Student: A tryptophan on a loop of the target, a DUF1905 domain-containing protein, sits among several side chains of this nanobody.

The target sequence is: MWPLRARTGEGSTAVDVTGEIVHWRGPSPFHFVRLPDELAAEVAEVSRDVTYGWGMVPVDAALGATRWTTSLFPKNGGYLLPVKDVVRRTEGVDVGDVVTVSMEIRVRR

The starting nanobody is: QLQLVESGGGLVQAGGSMRLSCAASRNINDVVYGWHRQAPGKQRELVAKILGGNPDYADSVKGRFTISRDNTKNTVYLQMNSLKVEDTAVYYCAAFGLFTPDEYWGQGTQVTVSS

Structure prediction before any mutation:
Amino acid sequence: MWPLRARTGEGSTAVDVTGEIVHWRGPSPFHFVRLPDELAAEVAEVSRDVTYGWGMVPVDAALGATRWTTSLFPKNGGYLLPVKDVVRRTEGVDVGDVVTVSMEIRVRR
Amino acid sequence: QLQLVESGGGLVQAGGSMRLSCAASRNINDVVYGWHRQAPGKQRELVAKILGGNPDYADSVKGRFTISRDNTKNTVYLQMNSLKVEDTAVYYCAAFGLFTPDEYWGQGTQVTVSS
């Protein structure tokens, strides 16, 4: 049972996202971890109550000792979890590394 | 802190082309830029968005519209080709924070497609 389905409108449980850090090249490069398909489907089910913008889902994220806020970015039927440059440098991770990010969906008022 | 100003709208015949511009007051890279549109009596709908040079499009405009960004000019463009009467709407430039839930909207520009 996924923790996301177990909670509605109150409290939240962190969920682990394990995946490879990937990189979008271009004039404004970004780094992401893609959510596994099962977790992405769960997020899509709950997202209508918490999204902003174009279906972006606000989360609190943690990798190792470093925390940041971000939003899950919907892409190709799934979600990408952005990883800030400062987080990558602080935790010593880069493109191609498999990492586990703890995330917690935030409820918007 | 971020201001968005649209330009380029107006009247165009069906089958024609038009380019919208959205000037941003700062060069901010940690936002998703994009265009929404709202026809009278309808809800706003996403048209196109771009993050870090990676575009996405609504199905209704895919293949006809192109979003792009010129970082040296702090400007986002929407090139609209093969325009249809149903593309008539007020088009809004928007930017949404990737790391904060900030929303920035322009004032909108009218696009009217006549048959």

How do they meet?

Tutor: All structures and binding effects here come from computation, not measurement. Numbering runs sequentially along each chain, with no antibody scheme. That tryptophan is target Trp54, surrounded by binder Val32, His36, Leu46, Lys49, Ala94 and Phe96. The binder's CDR2 meets an aromatic patch, while CDR3 lies along the target strand from Trp68 to Ser71.

Student: Following p.Gly34Trp, p.Phe96Leu and p.Leu98His, how does the binder compare with the starting template?

Tutor: It is predicted to bind worse. In the template, binder Gly34 grazes target Trp54, Phe96 rests against it, and Leu98 meets target Phe30 and Pro82. Crowding or lost hydrophobic contact could be responsible, but the variant has no reliable pose to inspect.

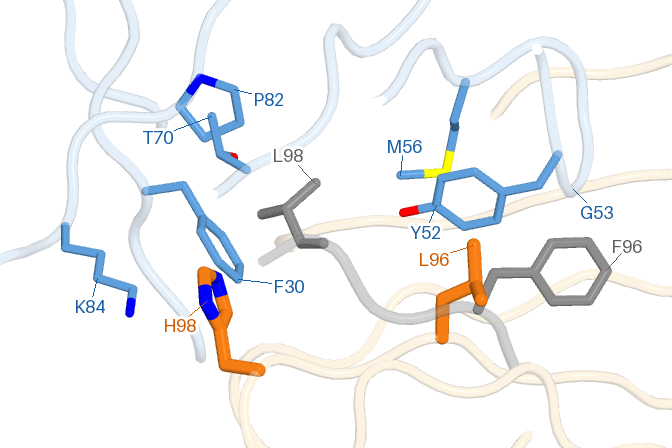
Changes p.Leu98His and p.Phe96Leu are overlaid on the template pose, old side chains gray and new ones orange, with target residues including Phe30, Met56 and Pro82 in blue. Here and below, any dashes link polar atoms that lie close in one sampled model; the text goes by what most predictions agree on, which may be fewer bonds.

Student: Do p.Leu51Ile, p.Phe96Gly and p.Phe99Tyr weaken the interaction?

Tutor: Yes, the predicted interaction weakens. Glycine removes the CDR3 ring lying on target Gly53 and Trp54, and tyrosine adds a hydroxyl to the ring beside target Trp68 and Pro82. Isoleucine also reshapes a CDR2 contact. With the new pose uncertain, none can be singled out.

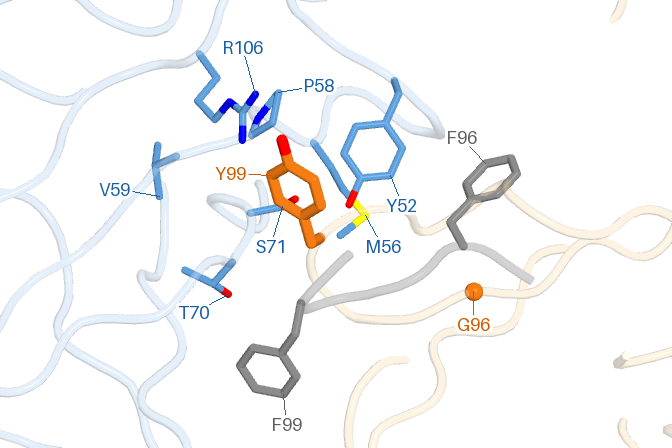
Changes p.Phe99Tyr and p.Phe96Gly are overlaid on the template pose near target Tyr52, Met56 and Thr70.

Student: Is the variant with p.Asp56Gln, p.Ala94Tyr and p.Pro101Trp a stronger binder?

Tutor: No, it is modelled as weaker. Neutral glutamine cannot keep binder Asp56's salt bridge to target Lys75. Large rings also replace compact CDR3 residues against target Trp54 and Tyr52 and may not fit, though their contacts are unresolved.

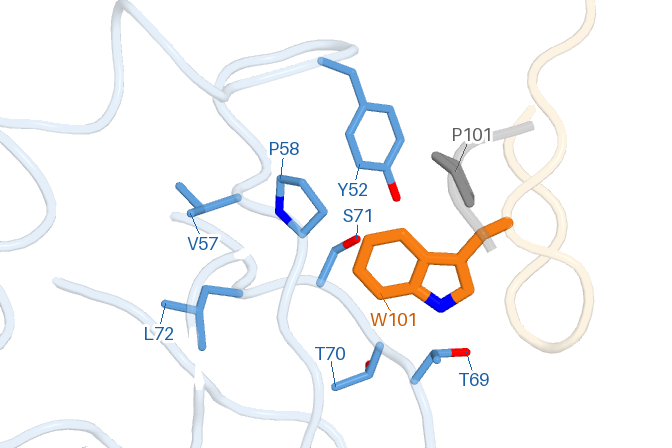
Change p.Pro101Trp is overlaid on the template pose near target Tyr52, Pro58 and Thr70.

Student: How does the binder fare after p.Leu51Ile, p.Phe96Trp and p.Phe99Leu?

Tutor: It is expected to bind worse than the template. All three positions touch target aromatic rings, and all stay hydrophobic, so shape may matter as well as greasiness. No dependable structure shows where the fit suffers.

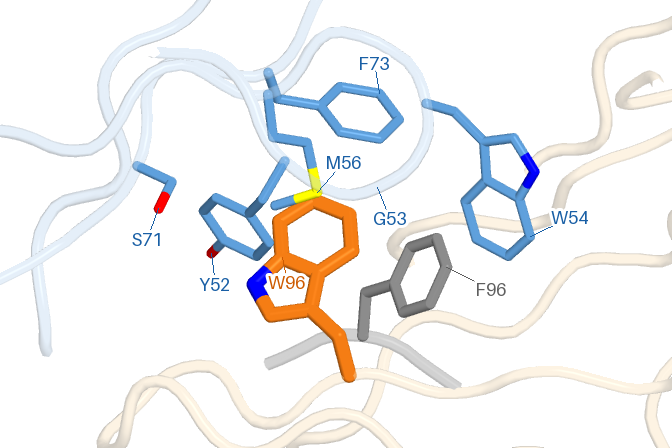
Change p.Phe96Trp is placed on the template pose beside target Trp54, Met56 and Phe73.

Student: Does combining p.Asp30Phe, p.Tyr33Phe and p.Lys49Glu loosen binding?

Tutor: Yes, computed binding is weaker. The two CDR1 residues originally only brush the target, whereas binder Lys49 lies against target Trp54 and Phe73. A long, positive side chain generally suits aromatic faces better than glutamate does, but without a settled pose or a single change, that remains a guess.

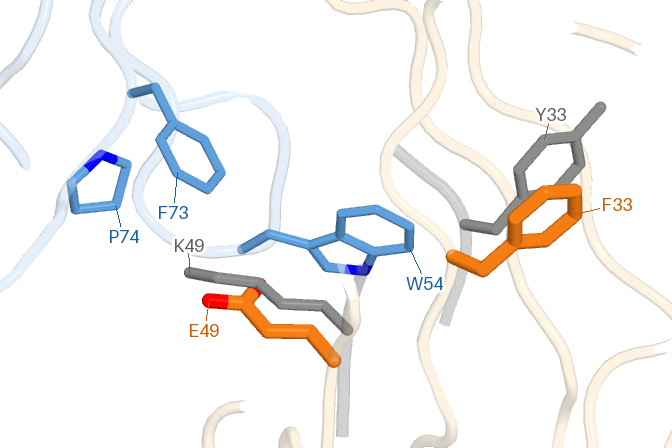
Changes p.Lys49Glu and p.Tyr33Phe appear with target Trp54, Phe73 and Pro74.

Student: Does p.Leu51Ile alone make a stronger binder?

Tutor: No, the prediction is a weaker one. Binder Leu51, in CDR2, nestles among target Trp24, Phe30, Phe32 and Phe73. Isoleucine's placement is uncertain, but it is the same size and branches nearer the backbone, suggesting that this patch is sensitive to shape. It may also have hurt the earlier rounds that included it.

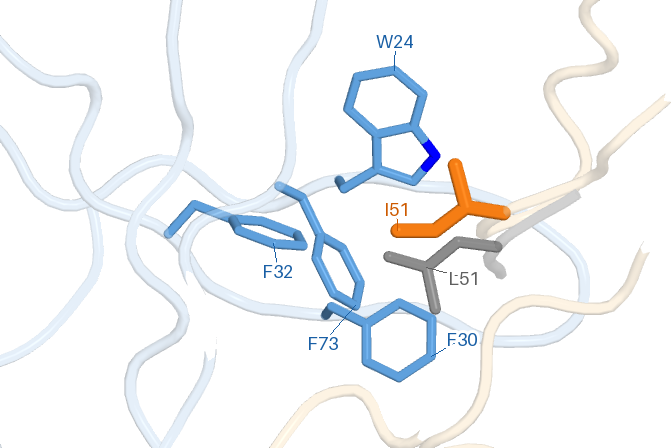
Change p.Leu51Ile is shown among target Trp24, Phe30, Phe32 and Phe73.

Student: And how does p.Phe99Ile compare with the template?

Tutor: It binds worse in the predictions. Binder Phe99, in CDR3, spreads across target Trp68, Thr70, Pro82 and Lys84. A smaller, branched side chain probably covers that surface less well than a flat ring, although the variant cannot be placed reliably.

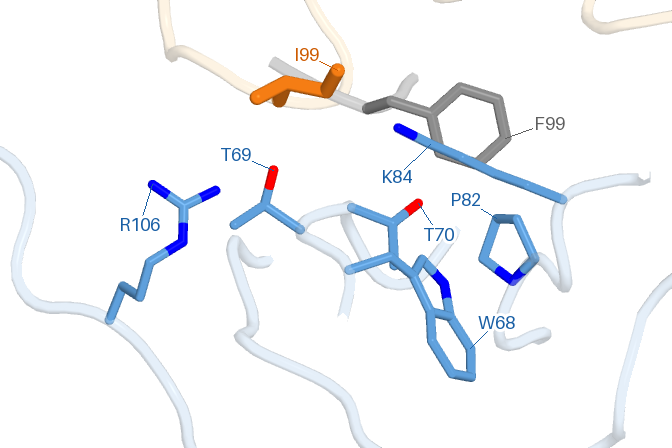
Change p.Phe99Ile is shown beside target Trp68, Thr70, Pro82 and Lys84.

Student: Do p.Gly34Ser, p.Asp56Tyr and p.Glu103Met weaken the interaction?

Tutor: Yes, they are predicted to. They remove the binder charges that pair with target Lys75 and Arg108, and add a side chain near target Trp54. Either could cost binding, and the new arrangement is too uncertain to say which.

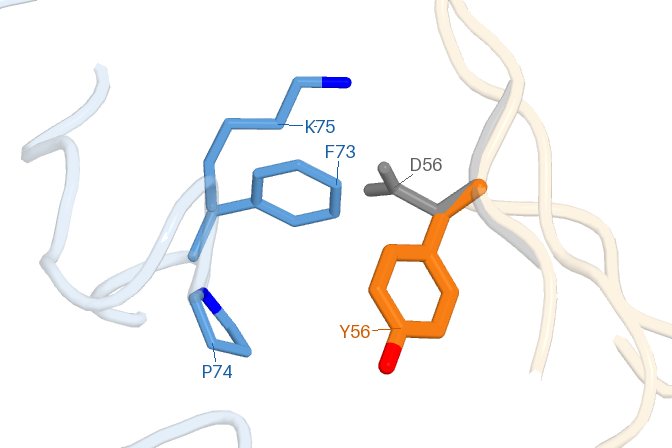
Change p.Asp56Tyr is overlaid on the template pose near target Phe73, Pro74 and Lys75.

Student: Is the p.Asn54Leu variant a stronger binder?

Tutor: Yes, it is predicted to be far stronger, and becomes the template. In CDR2, binder Asn54 leans only on target Trp24, while leucine also reaches Phe30 and Lys75, plausibly a better match for this largely nonpolar surface. Binder Lys49 gains a hydrogen bond to the target Trp54 backbone and contacts with Met56 and Pro74. Meanwhile, binder His36 loses its hydrogen bond to target Trp54, Leu51 leaves target Trp24, and Asp56 loses its salt bridge, so the gain may reflect a wider resettling.

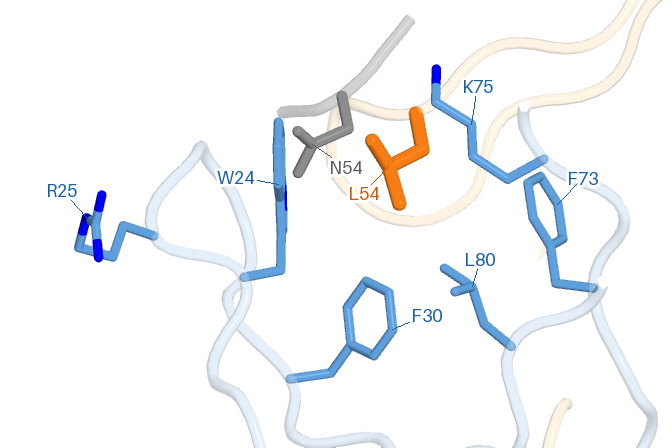
Change p.Asn54Leu appears with target Trp24, Phe30, Phe73 and Lys75.

Student: Following p.Asp56Pro, how does binding compare?

Tutor: It is computed to be far worse. Binder Asp56 now rests on target Phe73, so a lost salt bridge is not the explanation. Proline restricts the backbone and lacks an amide hydrogen, which might distort CDR2, though no trustworthy pose confirms this.

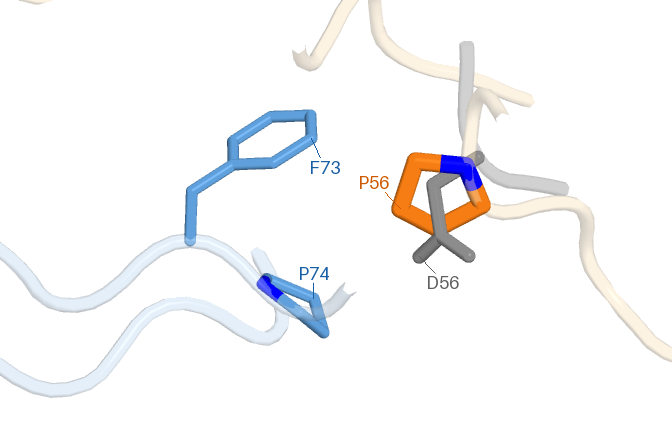
Change p.Asp56Pro is placed on the template pose beside target Phe73 and Pro74.

Student: Is the interaction weakened by p.Leu51Tyr, p.Ala95Arg and p.Phe99Asn?

Tutor: Yes, modelled binding weakens. Binder Tyr51 keeps target Phe30 and Phe73 and adds Pro82, while binder position 95 hardly reaches the target either way. Binder Asn99 gains hydrogen bonds to target Lys84 and Arg106 but gives up the ring's packing against Trp68, Thr70 and Pro82 through Lys84. The polar contacts perhaps cannot repay that loss.

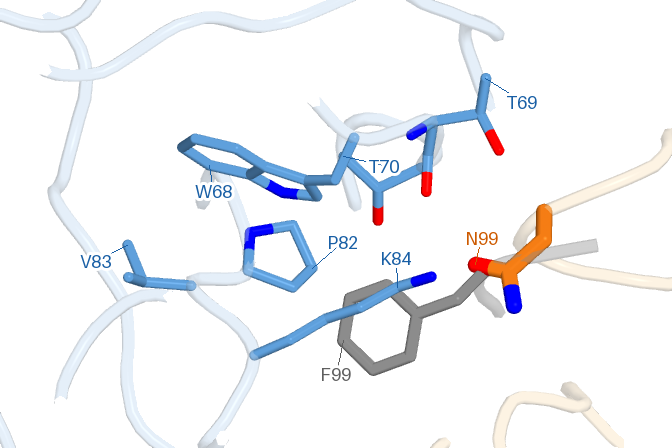
Change p.Phe99Asn is shown with target Trp68, Thr70, Pro82 and Lys84.

Student: Do p.Gly52His, p.Leu98Pro and p.Phe99Leu give a stronger binder?

Tutor: No, a far weaker one is predicted. Binder Leu98 uses its backbone to hydrogen-bond with target Thr70 and Ser71, a pairing proline could disrupt. The neighbouring ring is lost too, and histidine adds bulk near target Trp24 and Pro27. These are only suspects, as the pose is unresolved.

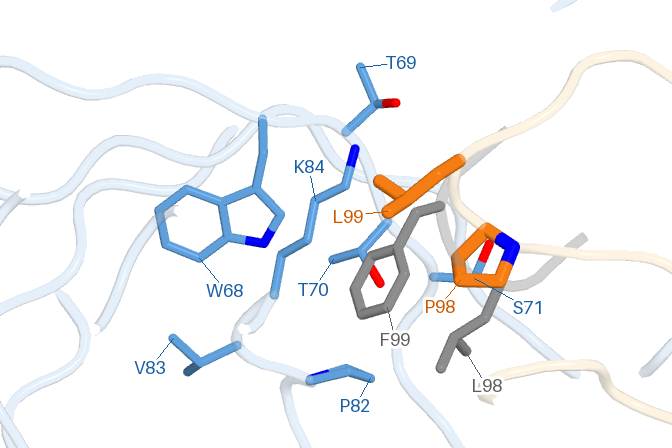
Changes p.Phe99Leu and p.Leu98Pro are overlaid on the template pose near target Trp68, Thr70, Ser71 and Pro82.

Student: Where do p.Asn29Thr, p.Gly53Ser and p.Pro101His leave the binder relative to the template?

Tutor: It is predicted to bind better, and all three changes carry forward. Binder Pro101 has no stable contact in the template, whereas histidine touches target Pro58, Thr69 and Thr70 and hydrogen-bonds to Ser71 and the Thr70 backbone. Binder Ser53 adds a hydrogen bond to target Trp24, while position 29 loses one to target Ser28. Satisfying the strand's polar groups may help, but this round does not isolate that effect.

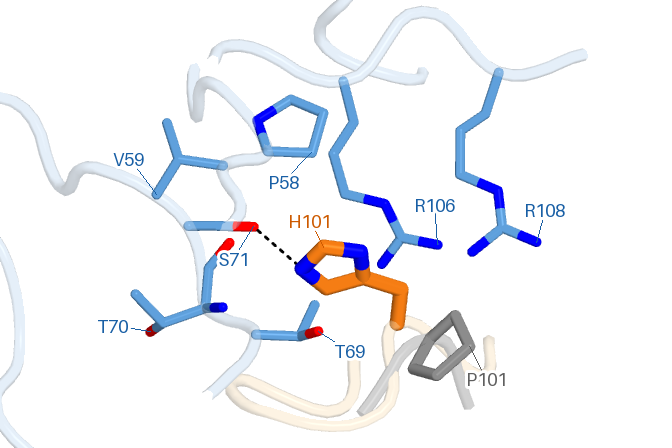
Change p.Pro101His appears with target Pro58, Thr69, Thr70 and Ser71.

Student: Do p.Phe96Val, p.Leu98Pro and p.His101Thr weaken the interaction?

Tutor: Yes, predicted binding falls sharply. Binder Val96 keeps target Trp54 but loses Tyr52 and Met56. Binder Pro98 loses target Phe30, Pro82 and the hydrogen bond to Thr70. Binder Thr101 makes no lasting contact, and even the unchanged Phe99 slips off target Trp68 and Pro82, suggesting that much of CDR3 loosens.

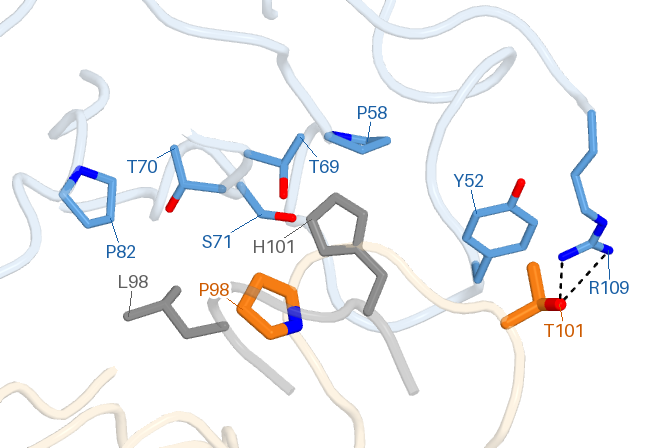
Changes p.Leu98Pro and p.His101Thr are shown near target Pro58, Thr70, Ser71 and Pro82.

Student: Is a variant with p.Gly34Tyr, p.Leu51Phe and p.Leu54Val stronger?

Tutor: No, it is expected to be much weaker. The template's two leucines together cover target Trp24, Phe30, Phe32 and Phe73. Enlarging one and shortening the other may spoil that fit, and tyrosine may crowd target Trp54, but the new contacts cannot be read with confidence.

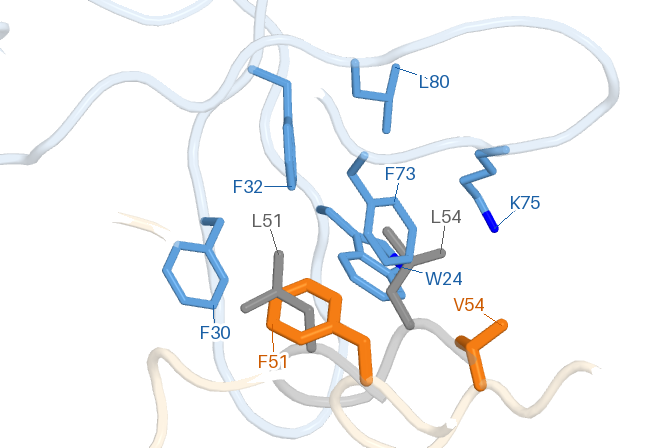
Changes p.Leu51Phe and p.Leu54Val appear among target Trp24, Phe30, Phe32 and Phe73.

Student: Following p.Leu54Asn, p.Pro55Asn and p.His101Asn, how does the binder compare?

Tutor: It is modelled as binding better and becomes the template. Binder Asn101 keeps histidine's hydrogen bonds to target Thr70 and Ser71 without its packing. Binder Asn54 holds target Trp24 and Phe73 but drops Phe32 and Lys75, and binder position 55 has no stable contact before or after. Binder Leu51 regains target Trp24, and Phe96 reaches target Ser71. These contacts do not clearly explain the gain, especially as it reverses a change that helped greatly on its own.

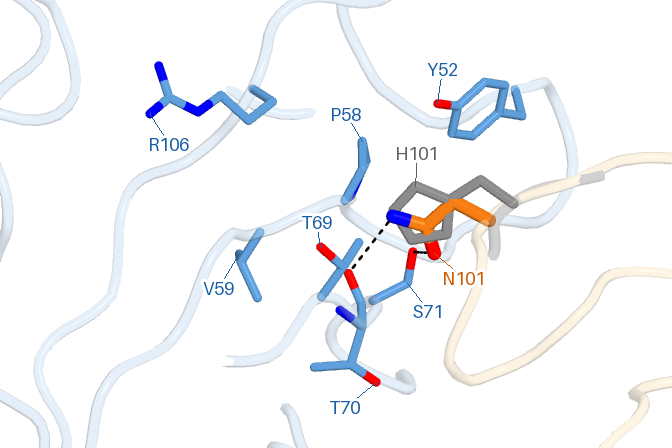
Change p.His101Asn is shown beside target Pro58, Thr70 and Ser71.

Student: Which design comes out best overall?

Tutor: That one, which is predicted to bind far better than the start. Its net changes are p.Asn29Thr, p.Gly53Ser, p.Pro55Asn and p.Pro101Asn.

Its sequence is: QLQLVESGGGLVQAGGSMRLSCAASRNITDVVYGWHRQAPGKQRELVAKILGSNNDYADSVKGRFTISRDNTKNTVYLQMNSLKVEDTAVYYCAAFGLFTNDEYWGQGTQVTVSS

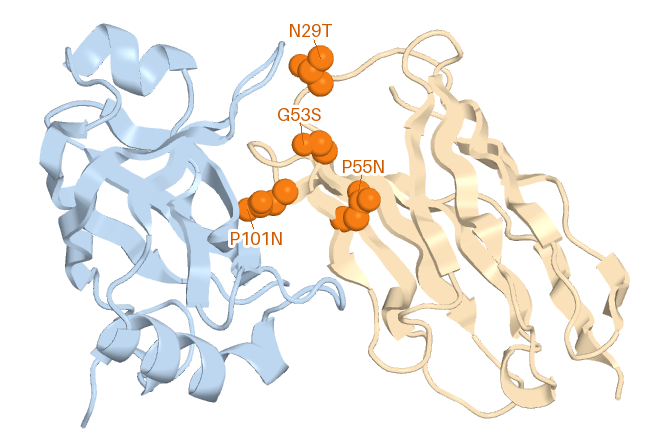
The whole complex shows the target in pale blue and the binder in pale orange, with side chains that differ from the start as orange spheres.

Student: So what does this target want from a binder?

Tutor: The predictions favor keeping target Trp54 enclosed by binder Val32, His36, Leu46, Lys49, Ala94 and Phe96. They favor leucine at binder position 51 for the aromatic patch, Leu98 with its backbone bonded to the target strand, and the Phe99 ring across target Trp68 and Pro82. At binder position 101, the favored designs have asparagine or histidine reaching target Thr70 and Ser71, and the best also pairs binder Glu103 with target Arg108. Binder position 54 seems to depend on its surroundings, since leucine helps alone but the best design has asparagine.

The clearest things to avoid in the binder are isoleucine at 51 or 99 and proline at 56, each predicted to weaken binding by itself. Proline at 98, replacements for Phe96, and larger side chains at 34 or 94 also look unfavorable, though that evidence comes only from combined changes.